An antibody Fv against an autotransporter domain from Devosia

The binder covered a broad surface of an autotransporter domain-containing protein from Devosia sp. Root635. That surface was made mostly of strands, with a few adjoining loops, and it mixed charged side chains with small and hydrophobic ones.

Target sequence: MPYVSVATSLVPMAGVTLALKAETGVELADPLDGAAGRTAALDLGATWLLTPDITLSANLAAQQEWGLFDESIGRSVRMATLGARYAVSERFTYGARLSWSRHDDPGASYDKAGLALSLRGDF

Starting Fv: VH: QVQLQQSGPELVRPGASVKMSCKASGYTFTSYAMHWVKQRPGQALEWIGMISPDKGYKTLNQKFRGKATLNVDKSSNTAYMQLSSLTSEDSAVYYCAREEGSFDYWGQGTTLTVSS VL: DIQMTQSPASLSASVGETVTITCRASENVYMLLTWYQQKQGKSPQLLVYNAEFLAEGVPSRFSGSGSGTQFSLKINSLQPEDFGGYFCQHYFRFKYTFGGGTKLEVK

This is the structural model for those sequences.
Amino acid sequence: MPYVSVATSLVPMAGVTLALKAETGVELADPLDGAAGRTAALDLGATWLLTPDITLSANLAAQQEWGLFDESIGRSVRMATLGARYAVSERFTYGARLSWSRHDDPGASYDKAGLALSLRGDF
Amino acid sequence: QVQLQQSGPELVRPGASVKMSCKASGYTFTSYAMHWVKQRPGQALEWIGMISPDKGYKTLNQKFRGKATLNVDKSSNTAYMQLSSLTSEDSAVYYCAREEGSFDYWGQGTTLTVSS
Amino acid sequence: DIQMTQSPASLSASVGETVTITCRASENVYMLLTWYQQKQGKSPQLLVYNAEFLAEGVPSRFSGSGSGTQFSLKINSLQPEDFGGYFCQHYFRFKYTFGGGTKLEVK
Repeated sequence: MPYVSVATSLVPMAGVTLALKAETGVELADPLDGAAGRTAALDLGATWLLTPDITLSANLAAQQEWGLFDESIGRSVRMATLGARYAVSERFTYGARLSWSRHDDPGASYDKAGLALSLRGDF
Repeated sequence: QVQLQQSGPELVRPGASVKMSCKASGYTFTSYAMHWVKQRPGQALEWIGMISPDKGYKTLNQKFRGKATLNVDKSSNTAYMQLSSLTSEDSAVYYCAREEGSFDYWGQGTTLTVSS
Repeated sequence: DIQMTQSPASLSASVGETVTITCRASENVYMLLTWYQQKQGKSPQLLVYNAEFLAEGVPSRFSGSGSGTQFSLKINSLQPEDFGGYFCQHYFRFKYTFGGGTKLEVK
């Protein structure tokens, strides 16, 4: 399958990490199934060590697929995530993550939103 | 309440064909893709393919091209899968599943036994 | 094609223990990694979507994590109803791929 991809990361300043992953390609399949098409994916991420105990994160991700013979029947997902972690002590960490996504599926388009809260204890 | 009700067990001979059904209720049938999944006894799940009921768009796992045929009947909210040229390797439980980003609702499964 | 390698294939644990199941993709799967639970003789049920978000009705003792090629499902303080099969799944490039599964058994 002919695909081109790139992945890289940068530390533009102390405590900040940026990451990029991207891919594009062509899926050549039997046209009877309608599976032939083009794909693209992107993942952008950032983490910020705001303090020794607080980490913030953000992520933007997207996947896009197009049908080769009917581009109106492709699929896309786009997602954004924000997160925070707070190490209350050496043994306990609170976390919160917020996500938003838009889904364009064959026959459907919808948004999803989510909140995840966590408490992790190391004993 | 979303429900996917699959047709009953099938016992067939090698070389025959079988058509199984998955009747949807509790949601707008044409707004979500329907998937089919195979599971042989004690084995992993294997994706067969999907169909979009609204436009009839289909995608099949390459392994099932020529084996599986997917259709829908929008008036009865029913998805169909036909399996042809059956062999003992086709003996499995077959599930239908609705996709909303993930397969959030599954049918109860249809057991197919291919026996000489 | 993307291969999903799930480990361990079998795991014995006691009620109250914490277990971790892993799923490794042969290529970057970006964001659509899903976990399902399948109890003996039953159809699969959605557990975690988008790697880390619990499906409706799933207890908070379940958590998912990971990105790229490595993903984990963690079950804290196992309950009797948690024993059974667990499968990961990904969608990309027009294909849905399941992992080989993990059977979680009572010790």

Numbering runs sequentially along each chain and follows no antibody scheme. Binder residues are marked VH or VL, and unmarked residues belong to the target. All structures and effects on binding described here came from computer prediction, with nothing measured at the bench.

At the outset, VH lay against Arg75 and the stretch from Asp105 to Lys112. VL reached across the strands, from Lys21, Glu23 and Asp43 past Glu65 to Arg97 and Ala116. Each round was compared with the baseline, the best design up to that point.

Round 1. The paired swaps VH E100S and VL Y91P were predicted to be deleterious. VH Glu100, in CDR-H3, had rested on Tyr110 and made a backbone hydrogen bond to Lys112, whereas serine engaged only Tyr110. In CDR-L3, VL Tyr91 had hydrogen-bonded to Glu65 and lain against Arg75, and proline offered just a backbone bond to Arg75. The binder shifted, and VH Ser52 left Pro106. Smaller side chains may have filled the interface less well, but neither swap could be blamed separately. Both were dropped.

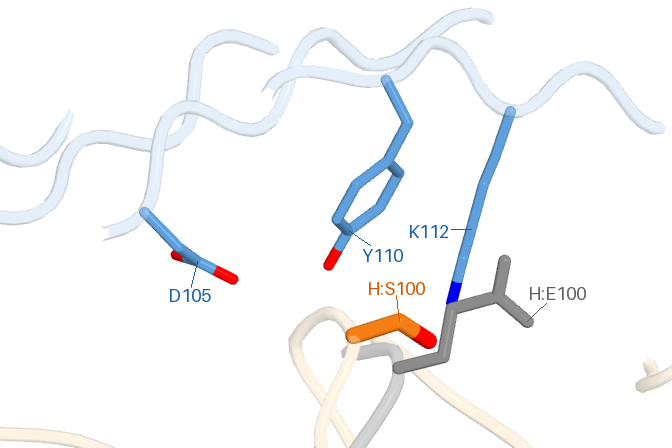
VH E100S beside Asp105, Tyr110 and Lys112, with the old side chain in gray, the new one in orange and target residues in blue. These views use one predicted model apiece and draw its polar contacts as dashes; the discussion ignores those that don't recur across predictions.

Round 2. VH K58T, in CDR-H2, was predicted to be neutral. The lysine had only grazed Asp33 and Gly34, and threonine made no lasting contact. So peripheral a charge apparently contributed little, and the baseline stayed as it was.

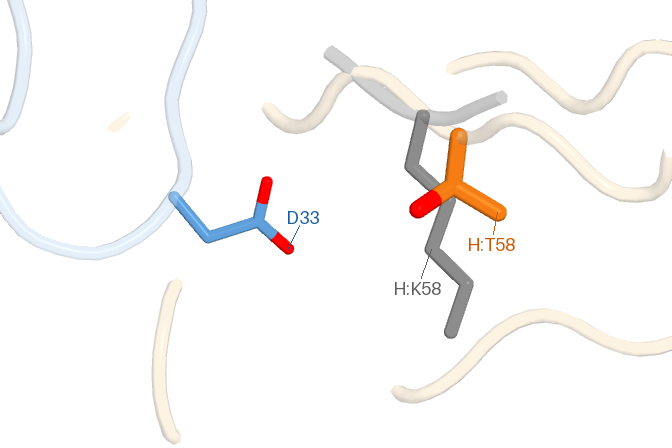
VH K58T near Asp33.

Round 3. The model rated VL E52Q as tolerated, with no clear gain or loss. In CDR-L2, the glutamate had formed a salt bridge with Arg97. Glutamine, similar in shape but uncharged, stayed against that arginine and hydrogen-bonded to it, which seemed sufficient in this design. The swap was not kept.

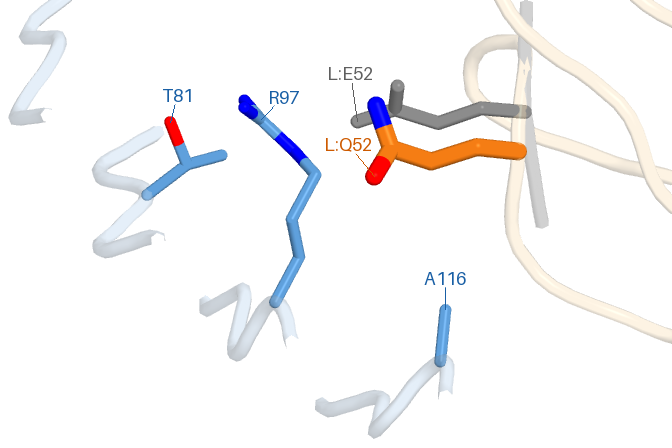
VL E52Q with Thr81, Arg97 and Ala116.

Round 4. VL F92N performed about as well as the baseline in silico. The CDR-L3 phenylalanine had lain across Glu23, Ala41 and Gln63, and asparagine replaced that packing with a hydrogen bond to Gln63. Elsewhere, VH Ser52 lost its bond to the Pro106 backbone. The new polar contact may have roughly offset the losses, and phenylalanine was retained.

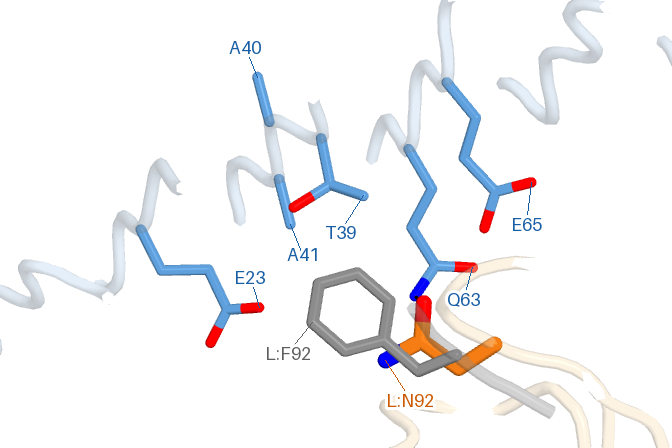
VL F92N among Glu23, Ala41, Gln63 and Glu65.

Round 5. VH E100R was expected to help, and it entered the baseline. Arginine preserved both the packing on Tyr110 and the backbone bond to Lys112, while VL Tyr30 picked up Leu42 and VL Leu32 reached Gln63. Since the direct contacts were unchanged, the reason was uncertain. One reading was that arginine removed a negative charge from the neighborhood of Asp105 and Asp111 while still offering Tyr110 a long side chain.

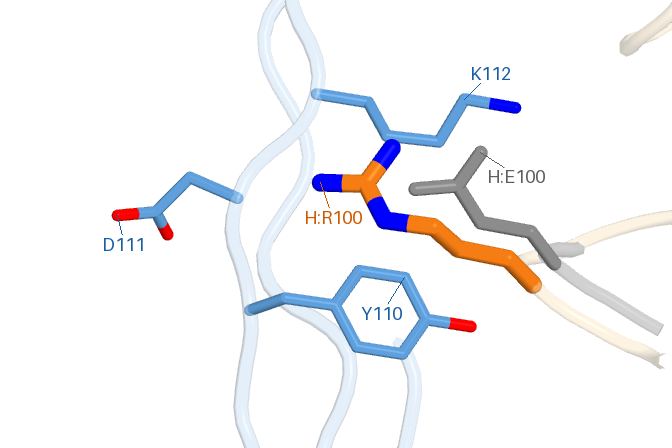
VH E100R with Tyr110, Asp111 and Lys112.

Round 6. VL Y30F outperformed the new baseline in silico and was carried forward. The CDR-L1 tyrosine had covered Lys21, Glu23, Ala41, Leu42 and Asp43, and phenylalanine added Ala22 to that patch. VH Arg100 gained a hydrogen bond to the Asp111 backbone, although VH Arg65 lost its salt bridge with Asp33. The tyrosine hydroxyl had shown no hydrogen bond to the target, so removing it plausibly spared the cost of burying an unpaired polar group.

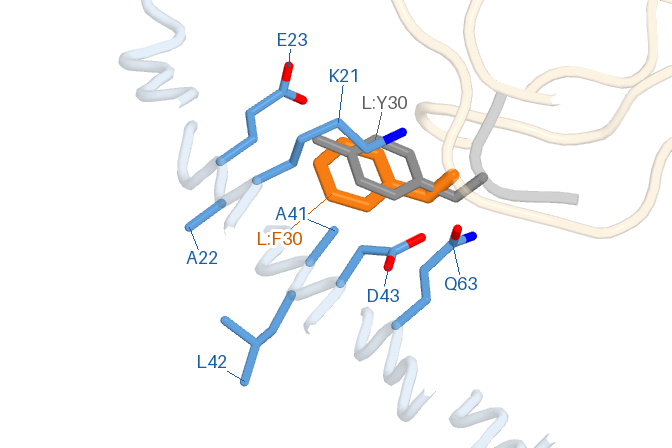
VL Y30F over Lys21, Ala22, Glu23, Ala41, Leu42 and Asp43.

Round 7. With VH G101Y and VL K95R together, the Fv was less likely to bind, by the model. VH Gly101, in CDR-H3, had made a backbone hydrogen bond to Tyr110. Tyrosine instead bonded through its backbone to His103 and Asp105, and pressed on His103, Tyr110 and Lys112. In CDR-L3, VL Arg95 formed a salt bridge with Glu27, where the lysine of this baseline had held no stable contact. However, the binder moved and CDR-H2 lost contacts with Pro106 and Gly107, which may have outweighed the additions. Neither swap was adopted.

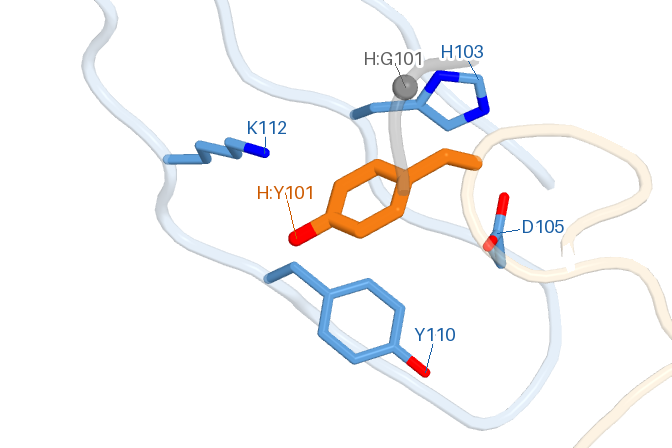
VH G101Y with His103, Asp105, Tyr110 and Lys112.

Round 8. VH G101Y alone was predicted to be strongly damaging and was discarded. The ring again met His103, Tyr110 and Lys112, but the backbone bond to Tyr110 disappeared. So did the bonds from VH Arg100 to Asp111 and Lys112, and from VH Ser52 to Pro106. Glycine probably let the loop approach closely enough for main-chain bonding, which a bulky ring disturbed. The milder loss in the previous round hinted that VL K95R had partly compensated.

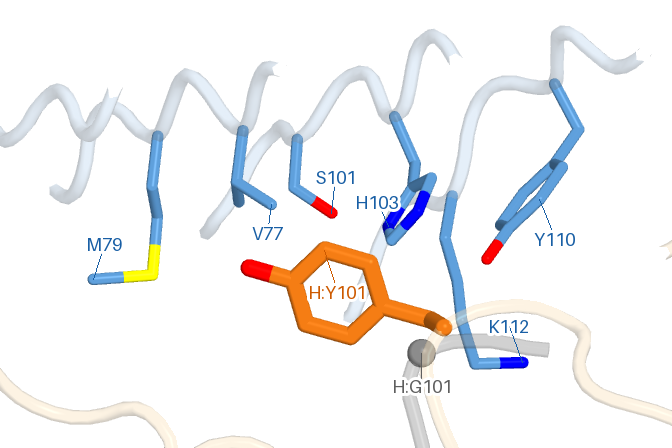
VH G101Y near Val77, Met79, His103, Tyr110 and Lys112.

Round 9. VH S52N, in CDR-H2, underperformed in silico, so serine stayed. Both side chains hydrogen-bonded to the Pro106 backbone, and the contacts offered no explanation for the difference.

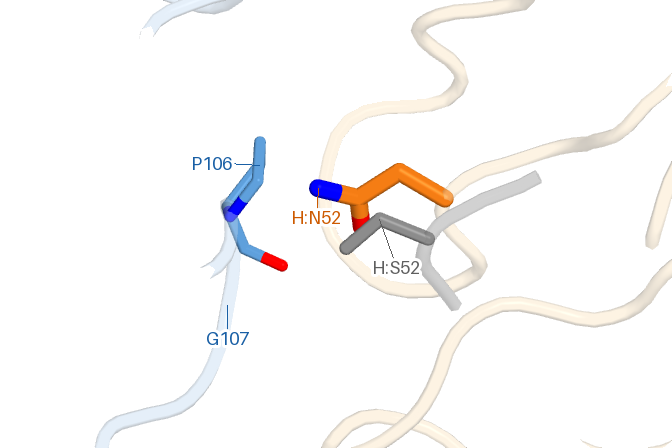
VH S52N beside Pro106 and Gly107.

Round 10. Combining VH S31Q with VH G101Y was expected to hurt badly. In CDR-H1, the serine had brushed Ala108, and glutamine merely brushed Gly107 as well. VH Tyr101 lay against His103 and Tyr110 and bonded to the Asp111 backbone, but the glycine's bond to Tyr110 was gone, as was that of VH Arg100 to Asp111. CDR-H2 again loosened from Pro106 and Gly107. The tyrosine had done similar harm by itself and was the likelier cause. The baseline was unchanged.

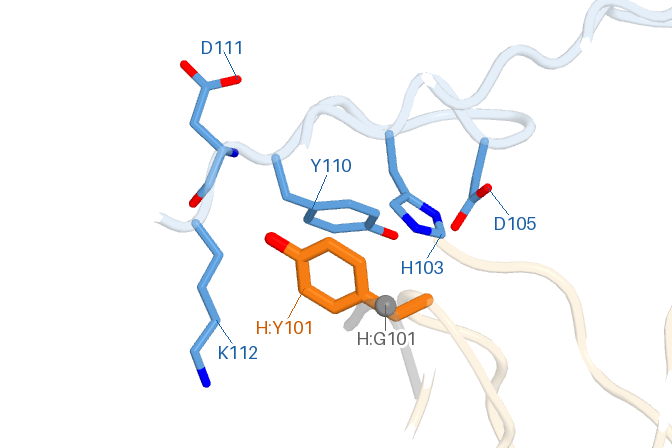
VH G101Y with His103, Asp105, Tyr110, Asp111 and Lys112.

Round 11. VL E52Q, now made in the baseline carrying VH Arg100 and VL Phe30, was predicted to be highly deleterious and was rejected. As in round 3, a hydrogen bond replaced the salt bridge with Arg97. This time VH Asp54 also left Gly107, and VL Phe94 left Leu32 and Arg38. The local chemistry did not explain the contrast, though the revised interface may have depended more on this charge pair. Tolerance in one design had not transferred to the next.

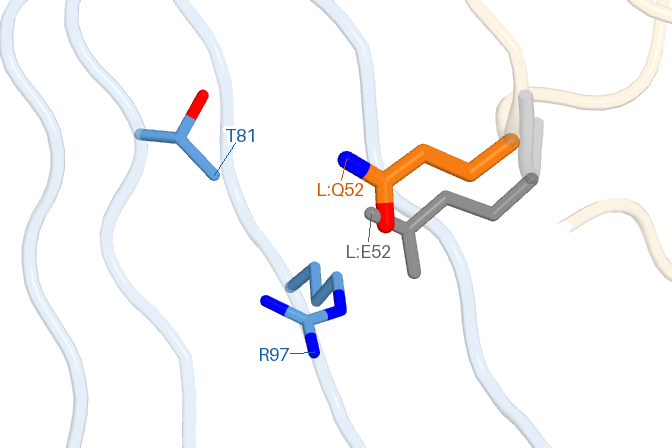
VL E52Q with Thr81 and Arg97.

Round 12. The model judged VH S102D, in CDR-H3, to be damaging. Serine had scarcely reached Lys112, whereas aspartate formed a salt bridge with it, and VH Arg100 no longer sat near that like charge. These apparently favorable changes did not account for the result. Stripping water from the new carboxylate may have cost more than the pairing returned. Serine was kept.

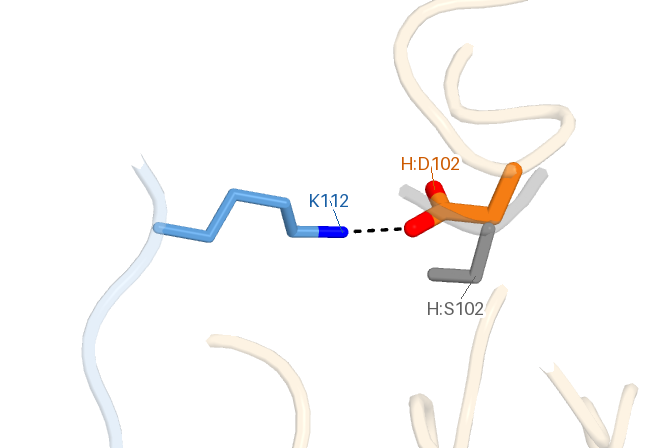
VH S102D beside Lys112.

Round 13. VH R100Y with VL Y91H was predicted to be advantageous, and the pair joined the baseline. VH Tyr100 kept the arginine's hydrogen bonds to Asp111 and Lys112 and packed against both Tyr110 and Lys112, without placing a positive charge beside the lysine. VL His91 gave up the tyrosine's hold on Glu65 and only skimmed Gln63. As the binder shifted, VH Tyr57 took up a hydrogen bond to Glu65, VH Lys55 met Gly107, and VH Ser52 lost its bond to Pro106. Relief of charge repulsion was a plausible contributor, but the two swaps could not be credited separately.

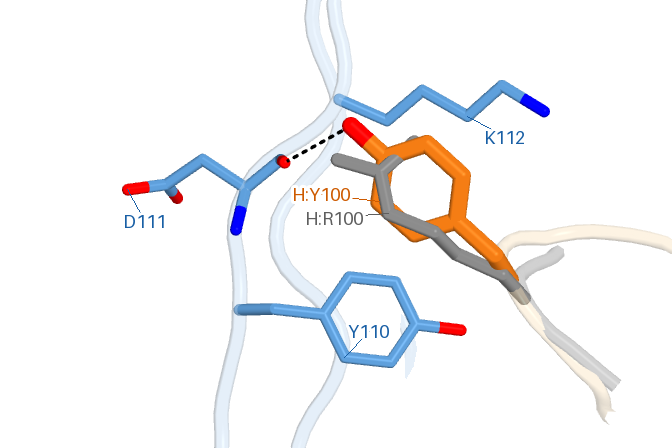
VH R100Y with Tyr110, Asp111 and Lys112.

Round 14. VH Y57L and VL R93H together were expected to hurt and were set aside. In CDR-H2, leucine still touched Arg75 and Pro106 but lost the tyrosine's contact with Gly74 and its hydrogen bond to Glu65. In CDR-L3, histidine preserved the contacts with Tyr3 and Gln63, but exchanged the arginine's salt bridge with Glu23 for packing and a hydrogen bond at Thr39. Each swap removed a partner from a target glutamate, and either or both could have caused the decline.

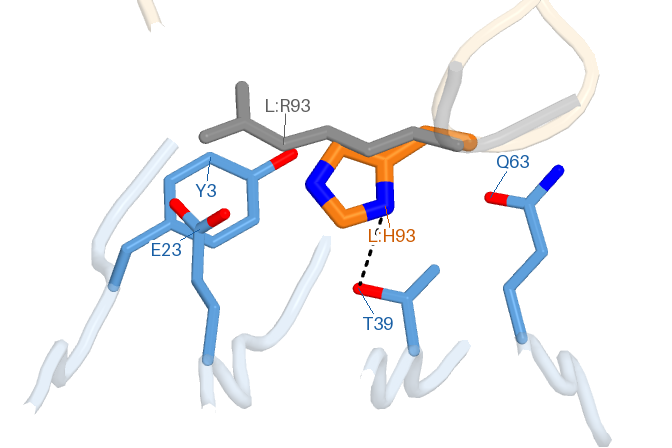
VL R93H among Tyr3, Glu23, Thr39 and Gln63.

The best design was that of round 13, which differed from the start by VH E100Y, VL Y30F and VL Y91H. It far outperformed the starting Fv in silico, and its interface was predicted with confidence.

Final Fv: VH: QVQLQQSGPELVRPGASVKMSCKASGYTFTSYAMHWVKQRPGQALEWIGMISPDKGYKTLNQKFRGKATLNVDKSSNTAYMQLSSLTSEDSAVYYCAREYGSFDYWGQGTTLTVSS VL: DIQMTQSPASLSASVGETVTITCRASENVFMLLTWYQQKQGKSPQLLVYNAEFLAEGVPSRFSGSGSGTQFSLKINSLQPEDFGGYFCQHHFRFKYTFGGGTKLEVK

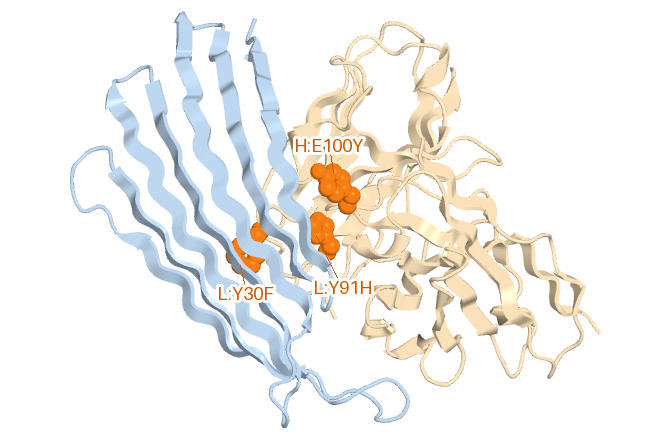
The whole final complex, with the target in pale blue, the binder in pale orange and side chains that differ from the start as orange spheres.

Overall, the predictions favored a CDR-H3 fitted closely to the stretch from Tyr110 to Lys112. That meant a large, non-acidic side chain at VH 100, tyrosine in the best design, followed by glycine at VH 101. On the strands, they favored phenylalanine at VL 30 over Lys21 and Asp43. VL Phe53 near Ala116 and VL Phe94 between Gln63 and Val77 supplied further aromatic cover, though neither was varied.

The favored design also paired the target's charges: VL Glu52 with Arg97, VH Glu99 and VL Tyr96 with Arg75, VL Arg93 with Glu23, VL Lys95 with Glu27, and VH Tyr57 with Glu65. Of these positions, only VL 52 was changed alone, and glutamate was the safer choice. The predictions argued against tyrosine at VH 101, aspartate at VH 102 and asparagine at VH 52, and against assuming that an added contact or a conservative swap would be harmless.